# A nanobody against a bacterial DUF5615 protein

The starting nanobody lays its CDR2, CDR3 and a framework face against a bacterial DUF5615 domain-containing protein, possibly just one domain of it.

Target sequence: MRVLVDESAGAAVVAYLRSRGHDVLAVAETMPQATDATILARAAGEGRLLVTNDKDFGELAFRSGQLHTGILLLRLRDESSPNRVRVVASVFERWEDRLLGVFTVATERGVRIRPTQSPS

Starting nanobody: QVQLVESGGGSVQPGGSLRLSCVVSGYPFSNLVVGWFRQVPGKGLEWVSGIFPSSGSTYYADSVKGRFTISQDNAKNTVYLQMNSLKPEDTAMYYCAAYDLDPSSTTGSSYWGKGTQVTVSS

Modelled complex:
Amino acid sequence: MRVLVDESAGAAVVAYLRSRGHDVLAVAETMPQATDATILARAAGEGRLLVTNDKDFGELAFRSGQLHTGILLLRLRDESSPNRVRVVASVFERWEDRLLGVFTVATERGVRIRPTQSPS
Amino acid sequence: QVQLVESGGGSVQPGGSLRLSCVVSGYPFSNLVVGWFRQVPGKGLEWVSGIFPSSGSTYYADSVKGRFTISQDNAKNTVYLQMNSLKPEDTAMYYCAAYDLDPSSTTGSSYWGKGTQVTVSS
């Protein structure tokens, strides 16, 4: 899967996803200081799932009506790198084929999936 | 102000071809990312292909790679999706979308057309 990982999700998530053979673009490596809008546009142009810990991407996607190729938002009580990797690993193991094109919130307890609304 | 108009949909038999067009107006074309999405009724939206008009870089979903080609005509502010070797699974409403890549943009606006129907059936 093609993935874009923003700075908030952290380098351990990038390393994990690359170890699983995913094509990972890391914002910290290639797009430092890019705006949220630019990150979403890059993900949409390349068909990448956005993995983020920044809840502002949810508001940008829903409030602006901005089209996206899928967003995985991590909402974790334990924000340590081992826990981020554990949750991401669990989500990809069970839900990978359902992540593109939807807004997914993942916690230590499970996932909630919201489909992207089409134009009215 | 960005406006997108899709055209070129229709009905074809499996193995047939169609070319979709997306005319973009109201913003400098080179500042946009343009993509094609499709939706089967009752299912989620699927990304199909994207193009960066500034660089000409193109990207495809695995399900269409080798069969579909995205291209642009900068003089006409138009993006095309050439669809070859069509399958019944390609039946969907196809939307073109544009994204503002301007780094100063605060809204990250995306713009959608009304869609064009593609039906592949024997």
């Amino acid at each position: 899967m093609r993935v874009l990982v923003d700075e908030s999700a952290g380098a351990a998530v990038v390393a994990y996803l690359r170890s699983r053979g995913h094509d990972v673009l890391a914002v910290a490596e290639t797009m430092p200081q890019a705006t949220d809008a630019t990150i979403l546009a890059r993900a949409a142009g390349e068909g990448r799932l956005l993995v983020t810990n920044d809840k502002d991407f949810g508001e940008l996607a829903f409030r602006s009506g901005q089209l996206h190729t899928g967003i995985l938002l991590l909402r974790l009580r334990d924000e340590s790198s081992p826990n981020r990797v554990r949750v991401v690993a669990s989500v990809f193991e069970r839900w990978e084929d359902r992540l593109l094109g939807v807004f997914t919130v993942a916690t230590e307890r499970g996932v909630r999936i919201r489909p992207t609304q089409s134009p009215s | 102000q960005v406006q997108l108009v899709e055209s070129g949909g229709g009905s074809v038999q499996p193995g047939g071809s169609l070319r979709l067009s997306c005319v973009v107006s109201g913003y400098p074309f080179s500042n946009l990312v343009v993509g094609w999405f499709r939706q089967v009724p009752g299912k989620g939206l699927e990304w199909v292909s994207g193009i960066f008009p500034s660089s000409g870089s193109t990207y495809y979903a695995d399900s269409v790679k080798g069969r579909f080609t995205i291209s642009q005509d900068n003089a006409k502010n138009t993006v095309y999706l050439q669809m070859n070797s069509l399958k019944p699974e390609d039946t969907a409403m196809y939307y073109c979308a544009a994204y503002d890549l301007d780094p100063s943009s605060t809204t990250g606006s995306s713009y959608w057309g009304k869609g064009t129907q593609v039906t592949v059936s024997s």

Numbering runs sequentially along each chain. Binder F52, Y59, Y99 and L101 meet a helical stretch of the target from A41 to E46. Framework F37 and W112 cover target L67 in a nearby loop, while W47 reaches both regions.

All structures and outcomes here come from computation, and no affinity has been measured. Each candidate carries swaps in the binder and is compared with the baseline, the best design up to that point.

## The target helix and its neighbouring loop

The first candidate combines Y59R in CDR2 with S110L in CDR3. Y59 rests against target E46, and S110 against target Q66. Computed binding goes down sharply, and the binder has no reliable placement. Arginine might seem a natural partner for glutamate, but that charge match is not enough in this pair.

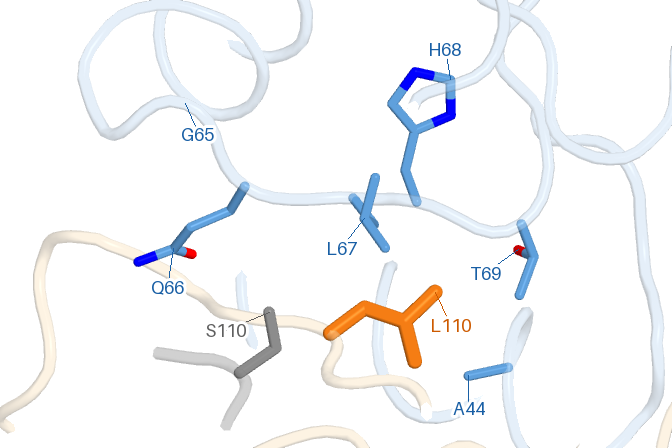
S110L near target Q66 and L67, with the old side chain gray, the new one orange and target residues blue. Each close-up shows one of several predicted models, with close polar atoms joined by dashes; some don't hold up in repeat predictions, and the text doesn't count them.

Y59L with Y99F replaces both the ring on target E46 and the CDR3 tyrosine touching target A41, A44 and L67. The predicted loss is large, with no dependable pose to inspect. Position 99 loses only a hydroxyl and position 59 its whole ring; either could matter.

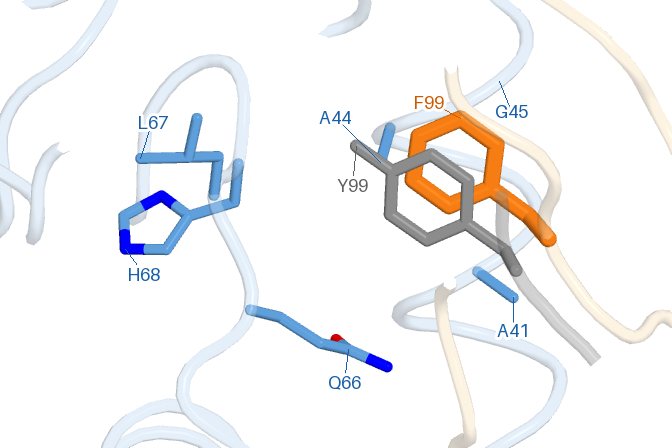
Y99F beside target A41, A44 and L67.

Y59H and Y99I alter the same contacts, with target E46 and with target A41, A44 and L67. Predicted affinity decreases, and the docking is uncertain. A smaller polar ring and a branched side chain may cover these surfaces less well than the tyrosines.

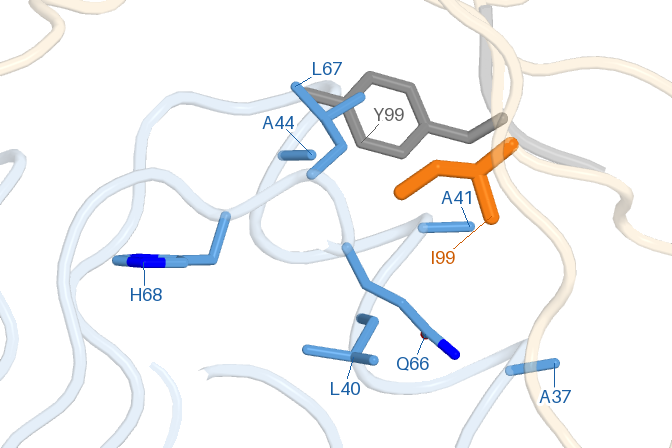
Y99I beside target A41, A44 and L67.

G50S and G108T add side chains to glycines. G50 in CDR2 grazes target G45, while the backbone of G108 in CDR3 hydrogen-bonds to target Q66. The pair is predicted to be severely damaging, and no clear pose emerges. These sites may lack room, or need backbone angles that favor glycine.

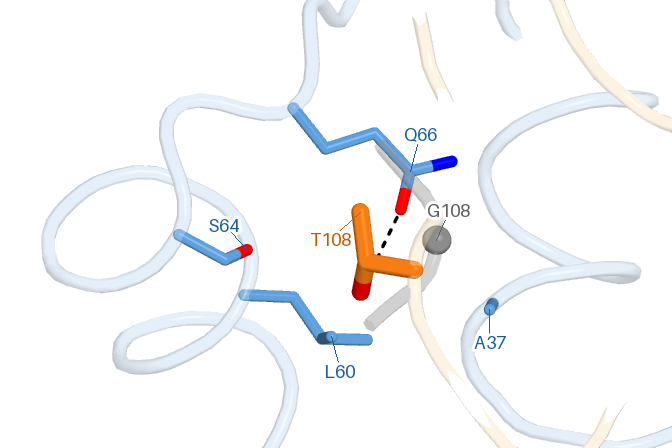
G108T near target A37 and Q66.

## CDR3 along the helix

L101Y and T106N both fall in CDR3, where L101 touches target A41 and T106 has no stable contact. Computed binding goes up, and this candidate becomes the baseline. Y101 spans target T38 as well as A41, and N106 brushes target T35. The broader ring plausibly covers more helix, though the swaps are not tested separately.

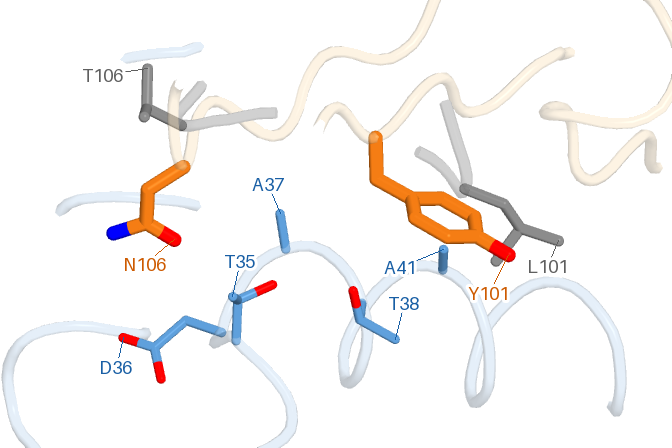
L101Y and T106N near target T35, T38 and A41.

Next come Y99E and G108P. In this baseline, Y99 lies against target A41 and A44 and hydrogen-bonds to the target's L67 backbone, while G108 only skims target A37 and Q66. Predicted affinity decreases steeply, leaving the pose unresolved. A charge beside alanines could be costly, as could a proline constraining the loop.

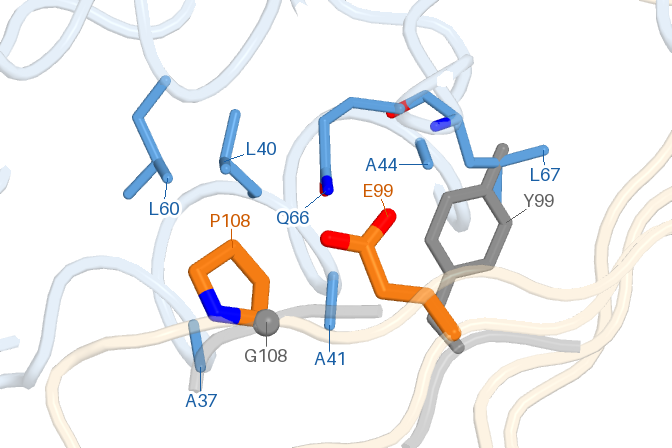
Y99E and G108P near target A37, A41, A44, Q66 and L67.

## The CDR2 face

F52Y with Y59Q changes the ring lying across target R42, G45 and E46, along with its neighbour on E46. The result is a large predicted loss, without a trustworthy pose. Glutamine may be a poor substitute for a flat ring, or the added hydroxyl at 52 may be hard to accommodate.

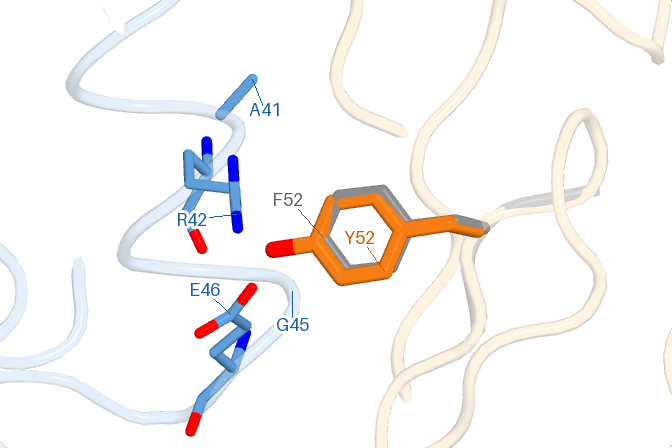
F52Y near target R42, G45 and E46, with the variant laid onto the earlier design's pose.

G50H and Y59H put histidines at the faint contact with target G45 and the contact with target E46. Computed binding goes far down, and the binder finds no settled position. Crowding at 50 is a reasonable guess, although Y59 is lost too.

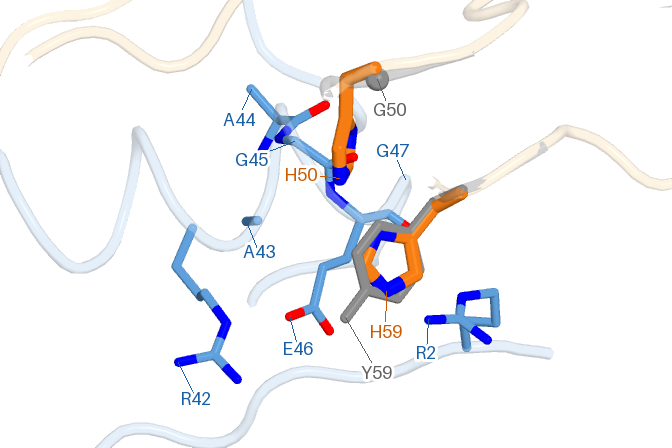
G50H and Y59H near target G45 and E46, with the variant laid onto the earlier design's pose.

F52M replaces the ring on target R42, G45 and E46, and is paired with S109G at a CDR3 position with no lasting contact. Predicted affinity increases, and both swaps enter the baseline. M52 touches the same residues and G109 still makes no regular contact, so the contacts do not explain the gain. Glycine might let the loop settle more comfortably.

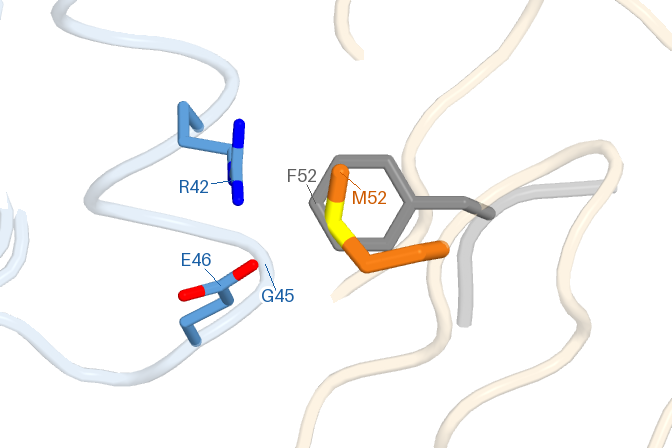
F52M against target R42, G45 and E46.

## The loops flanking the contact surface

S105Y and S110L enlarge CDR3 serines, the former lightly touching target T35 and T38, the latter resting on target Q66. This is predicted to be very damaging, and the placement is unreliable. Both candidates containing S110L fare badly, hinting that a small polar residue suits this spot, though each has another swap.

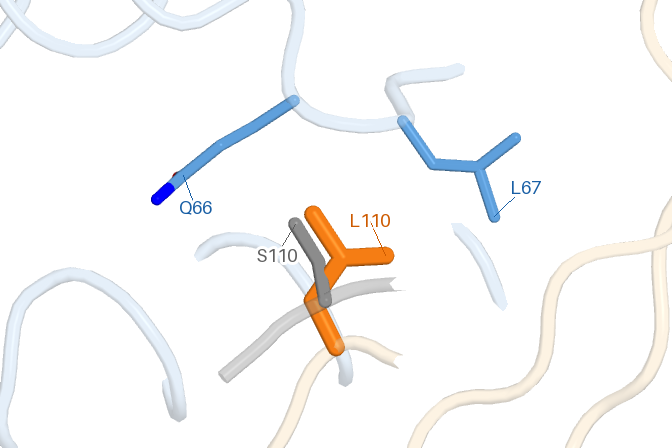
S110L beside target Q66 and L67.

Another candidate pairs M52I with Y99G. M52 covers target R42, G45 and E46; Y99 now contacts target A41, A44 and Q66 and retains its hydrogen bond to the L67 backbone. Computed binding goes down heavily, with no credible pose. Isoleucine branches near the backbone and may fit the helix poorly, while glycine could loosen CDR3.

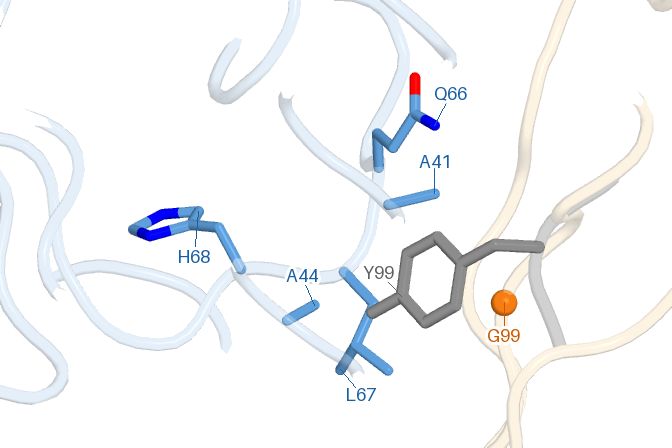
Y99G near target A41, A44, Q66 and L67.

Y59P and G108A remove the ring on target E46 and add a methyl where the binder grazes target A37. A large predicted loss follows, and the docking remains undefined. Proline may distort the CDR2 strand, and even alanine may restrict the CDR3 turn.

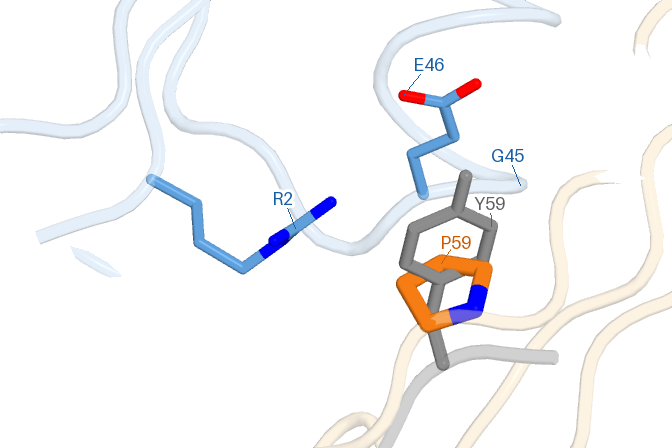
Y59P near target R2, G45 and E46.

G50N changes the slight contact with target G45, while Y99R replaces the tyrosine bridging target A41, A44, Q66 and the L67 backbone. Predicted affinity decreases greatly, and no pose can be trusted. Asparagine may crowd the helix, and arginine brings charge to a largely nonpolar patch.

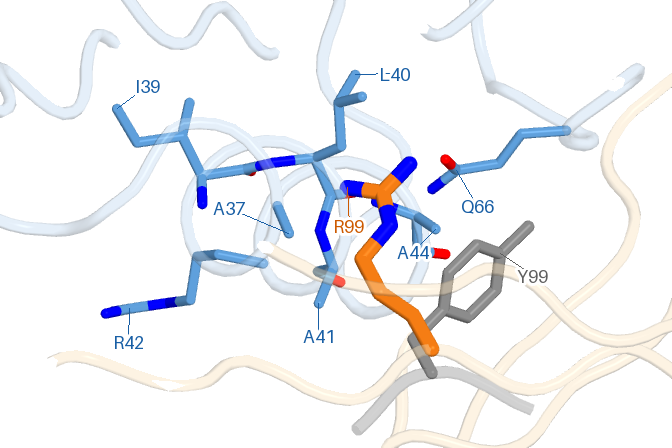
Y99R near target A41, A44 and Q66, with the variant laid onto the earlier design's pose.

M52F restores phenylalanine over target R42, G45 and E46, while Y99S shrinks the residue touching target A41, A44, Q66 and the L67 backbone. The combination is predicted to be advantageous and becomes the baseline. F52 keeps the same partners, and S99 retains only target A41. Binder S110 now contacts target L67 and hydrogen-bonds to its backbone. Framework L45 shifts from target L67 to P119, and W112 leaves target G65. A small residue at 99 may permit this reseating, but the candidate with glycine there fares badly, so size alone is no explanation and F52 may contribute.

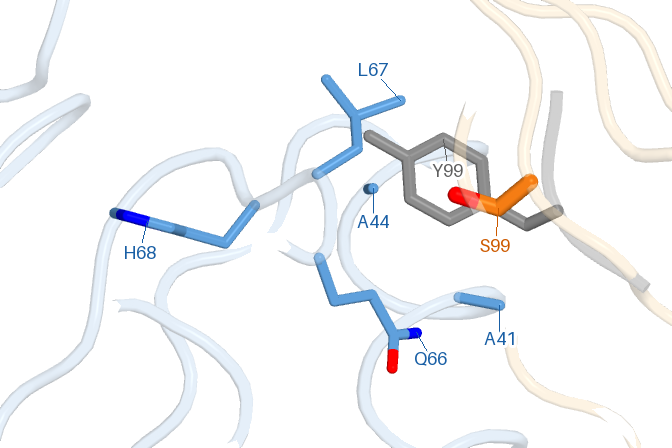
Y99S near target A41, A44, Q66 and L67.

P28T alters a CDR1 residue without a steady target contact, and S105T one that just brushes target T38. Computed binding goes down. Neither threonine engages the target consistently. Binder Y101 trades target R42 for A37, S99 gains target L67, and S110 exchanges its hydrogen bond to the target's L67 backbone for a backbone-to-backbone bond with target G65. The loss may therefore arise indirectly, through a shift in how CDR3 sits.

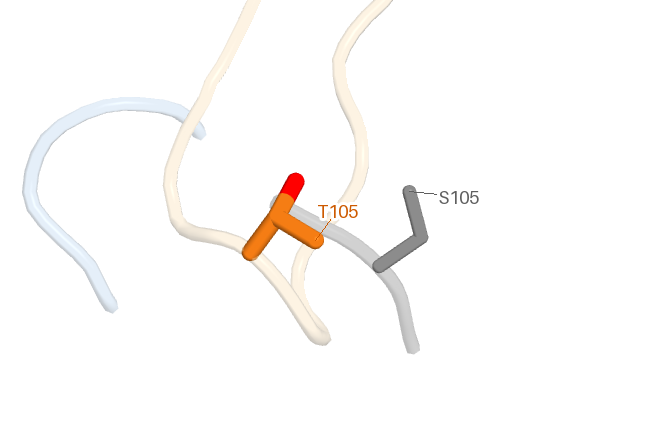
The S105T site, with the old binder laid onto the new pose and no target residue close enough to draw.

## What this target wants

The best design carries Y99S, L101Y, T106N and S109G, with F52 restored. Its predicted binding is far better than the start's, and its interface is modelled with confidence.

Final nanobody: QVQLVESGGGSVQPGGSLRLSCVVSGYPFSNLVVGWFRQVPGKGLEWVSGIFPSSGSTYYADSVKGRFTISQDNAKNTVYLQMNSLKPEDTAMYYCAASDYDPSSNTGGSYWGKGTQVTVSS

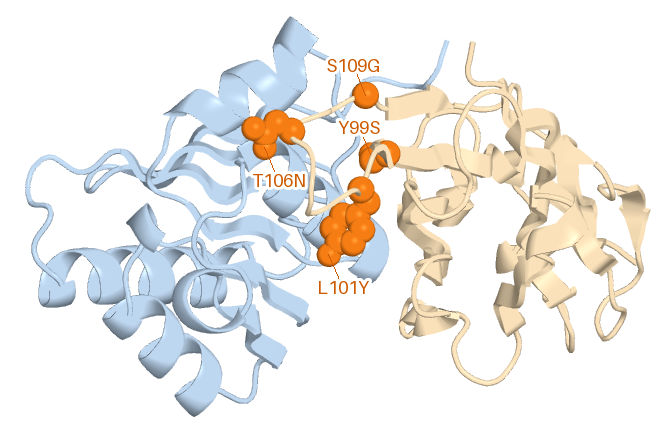
The final complex, with the target pale blue, the binder pale orange and side chains that differ from the start as orange spheres.

Along the helix, the predictions favor broad, uncharged side chains: Y101 over target T38, A41 and R42, phenylalanine or methionine at 52 over target R42, G45 and E46, and Y59 against target E46. Binder V33 and S99 fill in around target A41, and W47 hydrogen-bonds to the target's A44 backbone.

At the target's loops, they favor a hydrophobic surround, with binder F37, A97 and W112 against target L67, and L45, Y95 and W112 against target P119. Small, polar S110 supplies a hydrogen bond to the target's L67 backbone.

The predictions argue against replacing Y59, adding side chains at G50 or G108, putting leucine at 110, or placing charge at 99. Because every swap comes with a partner, these preferences are inferred from combinations, and the evidence is most consistent for keeping Y59 and the glycines at 50 and 108.